A tryptophan, next to a proline on a short stretch of helix, is the landmark of this site on a phosphohistidine phosphatase from Micrococcales. Facing it is a 69-residue minibinder that makes most of its contacts through its first helix. All structures and binding effects here are computed, not measured, and may be mistaken.

The target: MTRTLVLVRHARTEQGNAGGDHARELLPEGRREAAAAGRWLVQEVGAPGLALVSSAVRAGQTWAGMADAGGLGEVEVWSDRRLYNAEPWVLLEAVREVPEAVSTVVLVAHSPGVPALAAGLADEEASDGAAFTRLRQGFGTSTCAVLEHEGDWADLGEGSARLLTVASPRAQE

The starting binder: QLTLREFRRAYFELGRILAAAARNGGRFSDREVEAFRRVIRENPNAVELLRGFDDDAYRRFLRLLRASQ

Structure prediction before any mutation:
């Protein structure tokens, strides 16, 4: 069974917030980035069955902007504190818990955990060379990585997926 | 120039180290410092991969590199 994982770095934010790092919010340009990412997601991948979203305000706002622009308001969302500034292996643990009936998952979280996970999961021989080039060039805010895994979510691991695409949708518009 | 396998491994490890530090107020543990030193020892050009994360990540690693000398 082919399963699709889309890894998203949250959109552009203010640099500080009186409520602390967790409370930092998207800037107007970040809201435009999120909208572009939502349109891109639907067009290039389709509607996910589940969104895993960091509990950080900026990650929730990123998914909300994606969902509004992409018409994804009915997608089930798991807001998860573990994803907040998580190391890549912690992100992987969360993905491995996704119900096996779900075929497409979006994970919205942070750099550097998100791009590090994309690199860790990718089979370098089976993956797209241009996608690796894009990953090396930078994983800016609202950048999306698309990976395919043949098998159960529980078996997702190092080198078990194909990295198909790395895109920065706002920059492409 | 790194092969795709070298890139994948080094990029993952540097990202993991940075993510751990971000959760710890930007501070690197002794274990993270040693992991960083091992990555650079094995792949001296890997430091350039940090630009791919963001400028702040790059600067944090430069400070770590200086402290390791």
């Amino acid at each position: 069974m082919t399963r699709t994982l889309v890894l998203v770095r949250h959109a552009r934010t203010e640099q500080g917030n009186a409520g602390g790092d967790h409370a930092r919010e998207l800037l107007p340009e970040g809201r435009r980035e999120a909208a572009a990412a939502g349109r891109w997601l639907v067009q290039e991948v389709g509607a996910p069955g589940l969104a895993l979203v960091s509990s950080a305000v900026r990650a929730g706002q990123t998914w909300a902007g994606m969902a509004d622009a992409g018409g994804l308001g009915e997608v089930e969302v798991w807001s998860d504190r573990r994803l907040y500034n998580a190391e890549p292996w912690v992100l992987l643990e969360a993905v491995r818990e996704v119900p096996e009936a779900v075929s497409t998952v979006v994970l919205v979280a942070h750099s550097p955990g998100v791009p590090a996970l994309a690199a860790g999961l990718a089979d370098e021989e089976a993956s797209d060379g241009a996608a690796f080039t894009r990953l090396r060039q930078g994983f800016g805010t609202s950048t999306c990585a698309v990976l395919e895994h043949e098998g159960d979510w529980a078996d997702l691991g190092e080198g078990s997926a194909r990295l198909l695409t790395v895109a920065s949708p706002r920059a492409q518009e | 120039q790194l092969t795709l396998r070298e890139f994948r491994r080094a990029y993952f490890e540097l990202g993991r180290i940075l993510a751990a530090a971000a959760r710890n107020g930007g501070r690197f543990s002794d274990r993270e410092v040693e992991a960083f030193r091992r990555v650079i020892r094995e792949n001296p050009n890997a430091v350039e991969l940090l630009r791919g994360f963001d400028d702040d990540a790059y600067r944090r690693f430069l400070r770590l590199l200086r402290a390791s000398q």

Each trial edits the best binder so far, which we call the parent sequence.

## Trial 1: Neighbouring positions

What would you expect if L18I/A19K were applied to the binder? Expect much weaker binding. In the parent sequence, Leu18 and Ala19 both rest on the target's Pro112, and Ala19 also meets its Glu87. The variant has no reliable placement, so we cannot tell which edit is responsible.

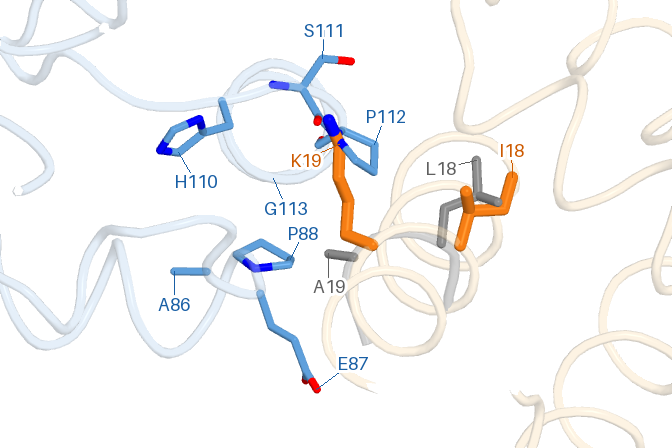
L18I/A19K is overlaid on the earlier complex near Glu87 and Pro112, with old side chains gray, new ones orange and target residues blue. In every panel, a dashed line is a polar contact in that particular model; the description keeps to bonds found in a majority of the models.

## Trial 2: Removing a ring

What happens to binding if we go with F12L? It is predicted to weaken sharply. The binder's Phe12 lies against the target's Pro88, Trp89, Ala116 and Gly120. Leucine is also hydrophobic, yet yields no convincing complex, which suggests that greasiness alone is not enough here.

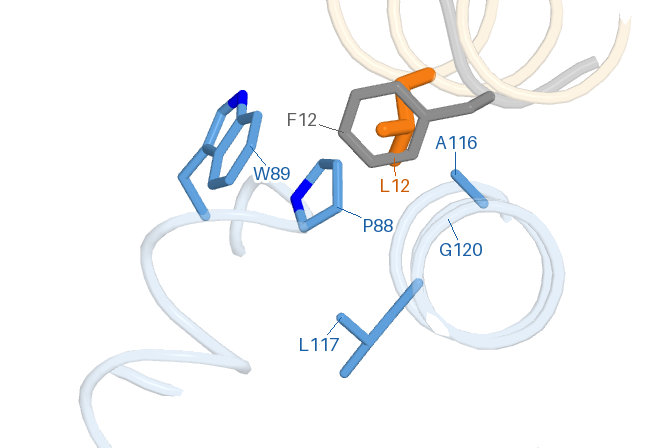
F12L is shown with target Pro88, Trp89, Ala116 and Gly120.

## Trial 3: Moving charges

Would R8Q/G15R/D54Q make a stronger or a weaker candidate? Far weaker, by prediction. The binder's Arg8 forms salt bridges with the target's Glu124 and Glu158 and hydrogen-bonds to its backbone. In the variant the binder sits differently: neutral Gln8 meets target Trp89, while positions 15 and 54 lose their faint contacts. Losing the salt bridges plausibly contributes.

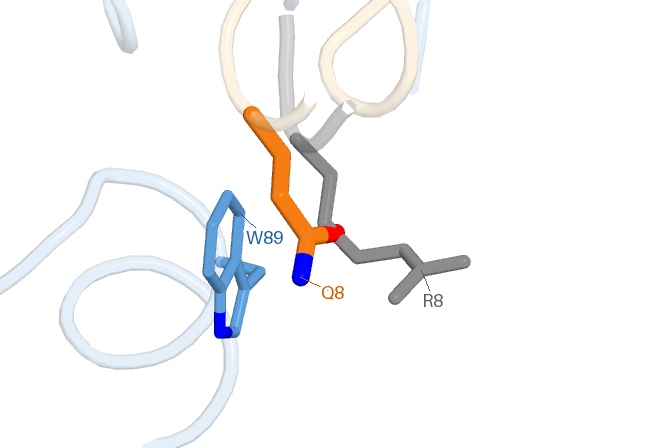
R8Q appears by target Trp89, with the old binder overlaid on the new arrangement.

## Trial 4: Leucine and histidine

Following F12L/L18H, how does the binder compare with the parent sequence? Its predicted binding is far worse, with no dependable placement. F12L already does this alone, so we learn little about putting histidine beside the target's Pro112.

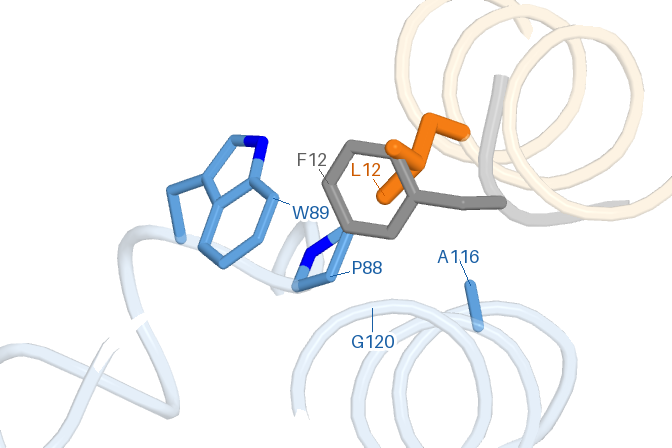
F12L is drawn among target Pro88, Trp89, Ala116 and Gly120.

## Trial 5: The fourth helix

Is A57L likely to hurt the interaction? Yes, it is predicted to. Neither side chain touches the target consistently, yet binder Arg8 loses its salt bridge to target Glu124, and binder Arg23 leaves target Asn85. The effect appears to be indirect.

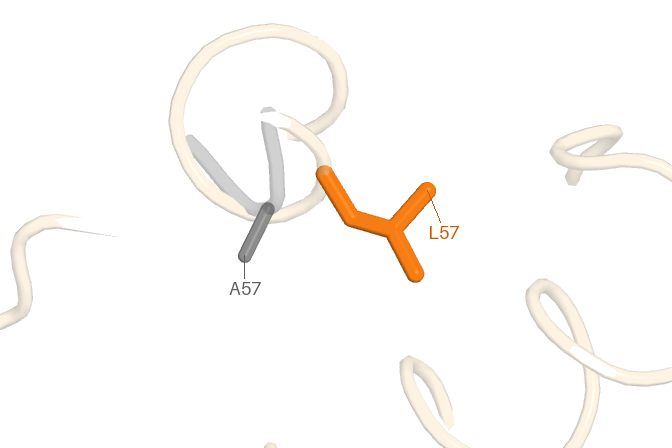
A57L is shown with no target residue close enough to draw.

## Trial 6: Adding an acid

What would you expect from L4D/A57L? Expect stronger binding, probably. Binder position 4 trades hydrophobic contact with the target's Phe132 for a salt bridge to its Arg136, which also hydrogen-bonds to the backbone of binder Leu2 and Thr3. Since A57L alone does harm, the gain points to Asp4, at least in this pairing. Both edits enter the parent sequence.

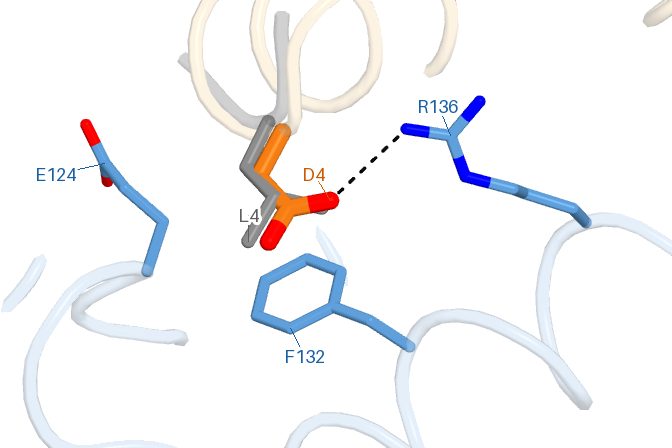
L4D is shown with target Glu124, Phe132 and Arg136.

## Trial 7: Redistributing bulk

What happens if we go with F12W/L18A/R23F? Predicted binding gets weaker. The binder's Trp12 keeps most of phenylalanine's partners but touches target Leu117 instead of Ala116. Its Ala18 still reaches target Pro112, while its Phe23 gives up arginine's contact with target Asn85. Any of these edits could contribute.

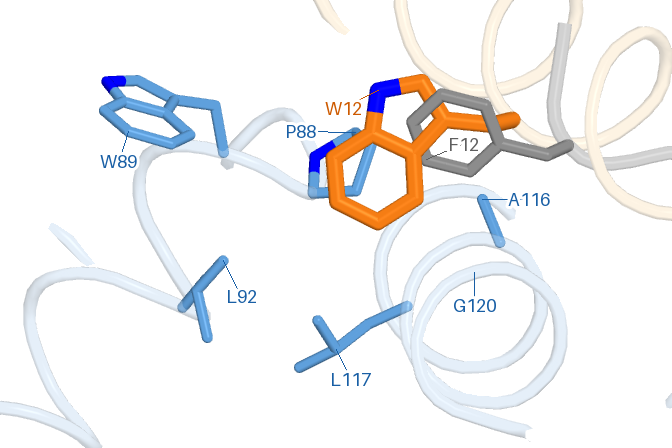
F12W appears among target Pro88, Trp89, Ala116 and Leu117.

## Trial 8: Replacing arginines

Would L2E/R8F/R23I be a stronger or a weaker candidate? Much weaker, the prediction suggests, and the binder shifts position. Its Phe8 leans on target Pro115 and Ala119 but cannot pair with the glutamates as arginine does. Its Glu2 loses the backbone bond to target Arg136, and its Ile23 only grazes target Tyr84. Losing binder Arg8 is again a suspect, though never tested alone.

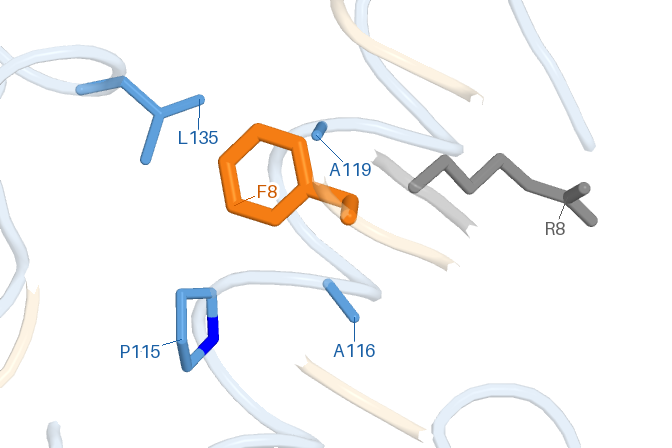
R8F appears near target Pro115 and Ala119, with the old binder overlaid on the new arrangement.

## Trial 9: Methionine and tryptophan

After L2M/F12W, how does the binder compare with the parent sequence? It is modelled to bind worse. Binder Met2 keeps the backbone bond to target Arg136, while Trp12 again swaps target Ala116 for Leu117. Binder Phe53 also leaves target Pro115. Perhaps the larger ring nudges the binder out of place.

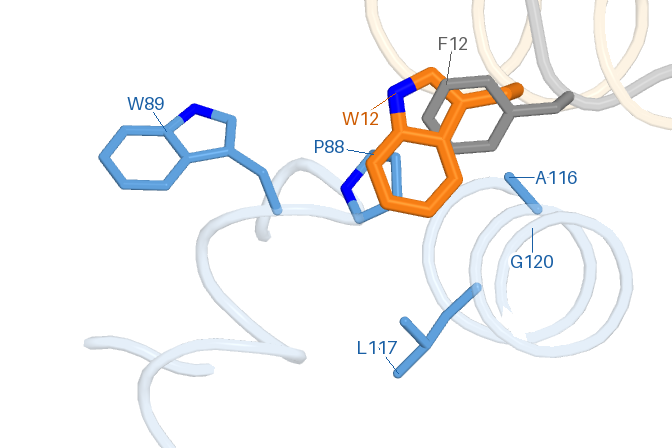
F12W is drawn with target Trp89, Ala116, Leu117 and Gly120.

## Trial 10: Across the helices

Could you say whether A19D/V39F/R59D is likely to hurt? Yes, predicted binding suffers badly, and no trustworthy complex emerges. The binder's Val39 and Arg59 have no lasting target contact, but its Ala19 touches target Glu87. An aspartate there might be repelled, although the other edits could also disturb the fold.

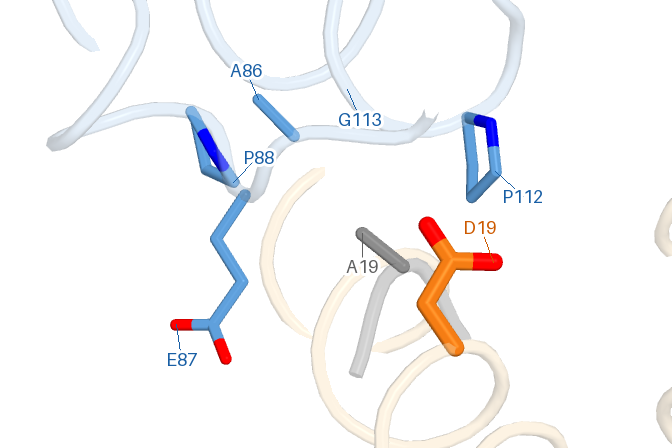
A19D is overlaid on the earlier complex near target Glu87, Pro112 and Gly113.

## Trial 11: A small polar side chain

What would you expect if we applied F12T? Expect stronger binding. The binder's Thr12 gives up contact with target Pro88 and Ala116, stays against Trp89 and Gly120, and adds a hydrogen bond to the Gly120 backbone. Binder Arg16 also gains contact with target Glu87. A compact side chain with a hydroxyl may suit this exposed backbone in a way leucine and tryptophan do not. We carry F12T forward.

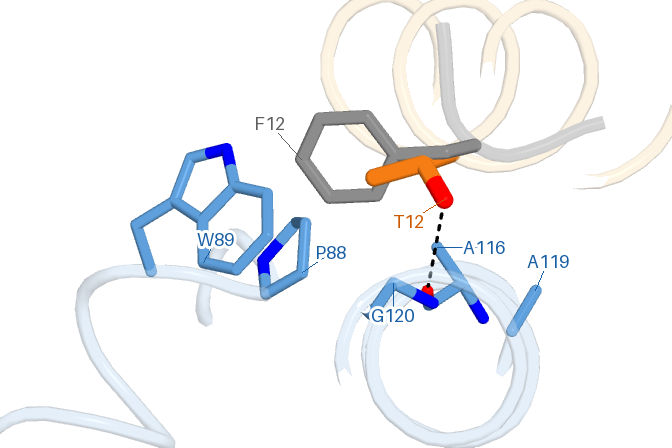
F12T is shown with target Trp89, Ala116 and Gly120.

## Trial 12: Relocating a hydroxyl

What happens to binding with T12W/A19S? It weakens in the prediction. Binder Ser19 gains a hydrogen bond to the backbone of target Ala86. But Trp12 loses threonine's bond to target Gly120, and binder Arg16 comes away from target Pro88 and Trp89, possibly displaced by the ring.

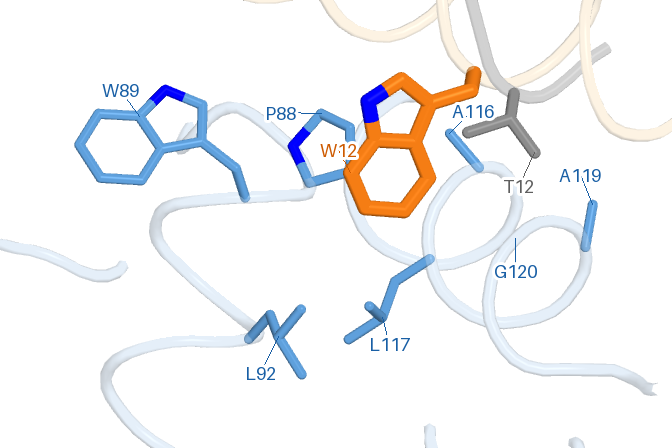
T12W appears among target Pro88, Trp89, Leu117 and Gly120.

## Trial 13: Shortening position 16

Is R16S a stronger or a weaker candidate? Weaker, as computed. The binder's Arg16 stretches along target Glu87, Pro88 and Trp89 and pairs with the glutamate's charge. Serine reaches only Pro88, so length and positive charge probably both matter.

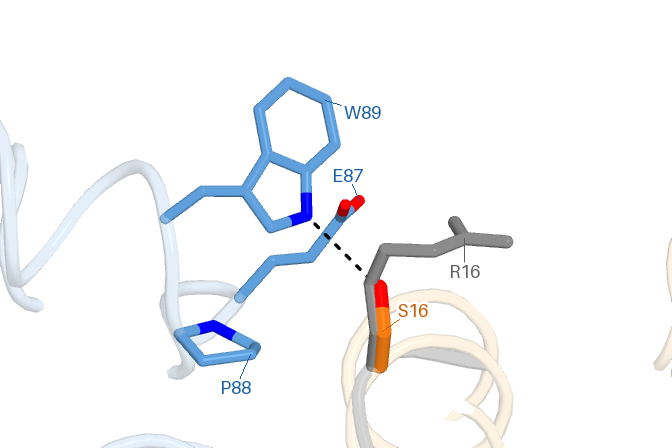
R16S is shown with target Glu87, Pro88 and Trp89.

## Trial 14: Methionine, glycine and serine

Following L2M/L18G/A19S, how does the binder compare with the parent sequence? It is predicted to bind better. Its Met2 and Gly18 now only brush target Arg136 and Pro112, respectively, while its Ser19 stays against target Glu87 and hydrogen-bonds to the backbone of Gly113. Binder Ala22 reaches target Asn85, and binder Asp54 forms a salt bridge with target Arg9. Trimming position 18 may let the helix settle closer, but no single edit can take the credit. All three are kept.

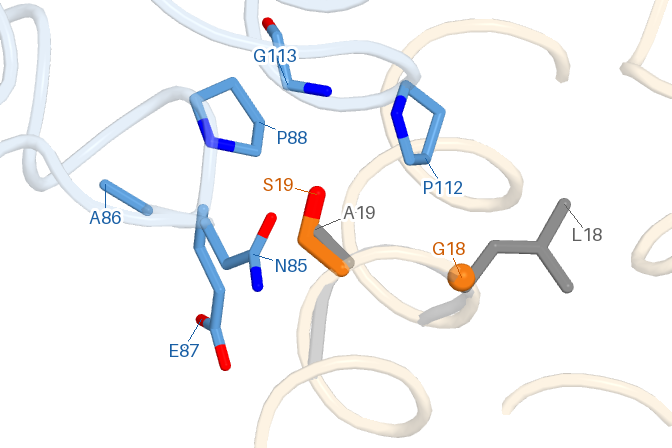
L18G/A19S is drawn with target Asn85, Glu87, Pro112 and Gly113.

## Trial 15: Exchanging both hydroxyls

Is T12F/S19D likely to hurt the interaction? Yes, a large loss is predicted, with no reliable placement. In the parent sequence, Thr12 now bonds to the target backbone at Ala116 and Gly120, and Ser19 does so at Gly113. Both hydroxyls disappear, and an acid again lands near target Glu87, where repulsion is plausible.

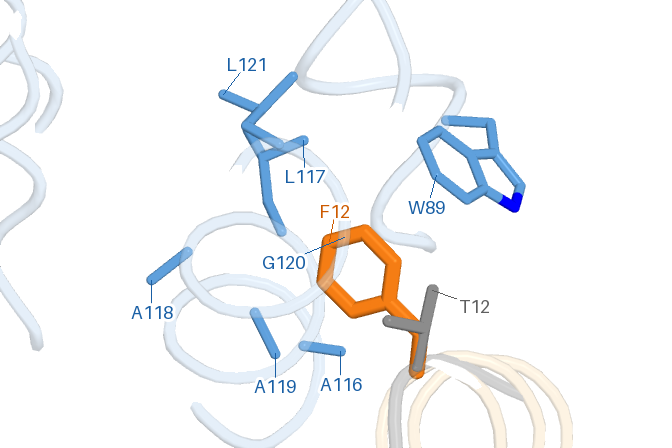
T12F is overlaid on the earlier complex near target Trp89, Ala116 and Gly120.

## Trial 16: Trading rings and charges

What would you expect from R5F/Y11R? Expect weaker binding. Binder position 5 loses its salt bridge to target Glu124. The binder's Tyr11 covers target Pro115, Ala119 and Leu135, whereas arginine keeps only Ala119, and binder Phe7 loses contacts too. That nonpolar patch probably prefers a ring, though the edits are not tested separately.

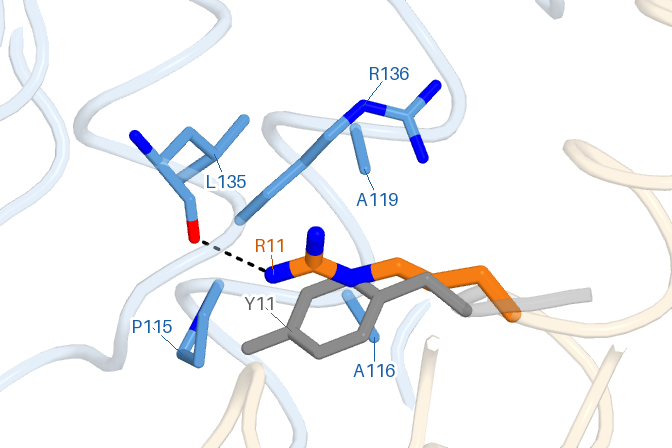
Y11R is shown with target Pro115, Ala119 and Leu135.

## Trial 17: Lysine and leucine

What happens if we go with D4K/G15L? Predicted binding falls steeply, leaving no credible complex. The binder's Asp4 now lies against target Glu124, and its Gly15 skims target Pro112 and Ala116. Leucine may not fit that gap, or lysine may be repelled by target Arg136; the contacts cannot decide.

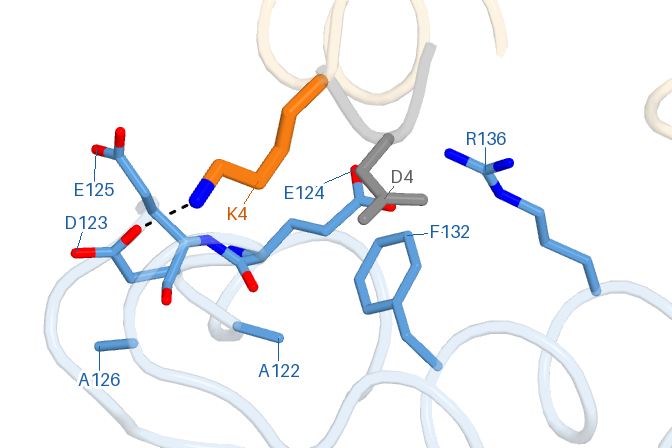
D4K appears with target Glu124, Phe132 and Arg136.

## What the target wants

The best design comes from trial 14, carries L2M/L4D/F12T/L18G/A19S/A57L, and is predicted to bind far better than the start.

Its sequence: QMTDREFRRAYTELGRIGSAAARNGGRFSDREVEAFRRVIRENPNAVELLRGFDDDLYRRFLRLLRASQ

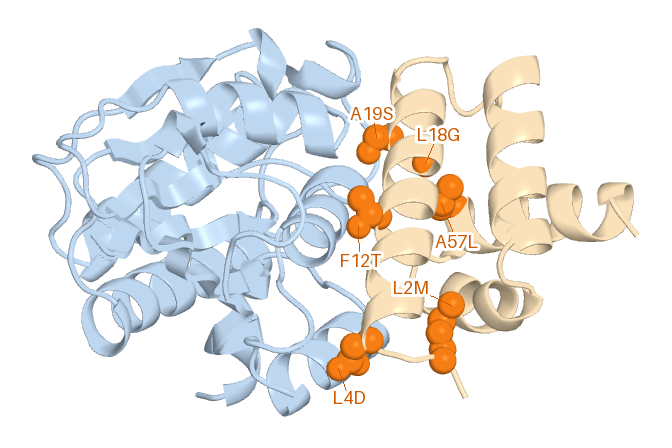
The whole final complex shows the target in pale blue, the binder in pale orange and side chains changed from the start as orange spheres.

The predictions favor a first helix that presents arginines to the target's acids: binder Arg5 and Arg8 to Glu124, Arg8 also to Glu158, and Arg16 to Glu87. They favor keeping the binder's aromatic Phe7 and Tyr11 over the nonpolar patch around target Leu135, and placing small hydroxyl side chains at positions 12 and 19, within reach of the target backbone. Aspartate is favored at position 4, although its salt bridge to target Arg136 does not persist, and glycine is accommodated at 18.

They disfavor leucine at binder position 12 and serine at 16. With less certainty, because those edits come in combinations, they also argue against tryptophan at 12, bulk at 15, a charge at 19, and replacing the binder's Arg8.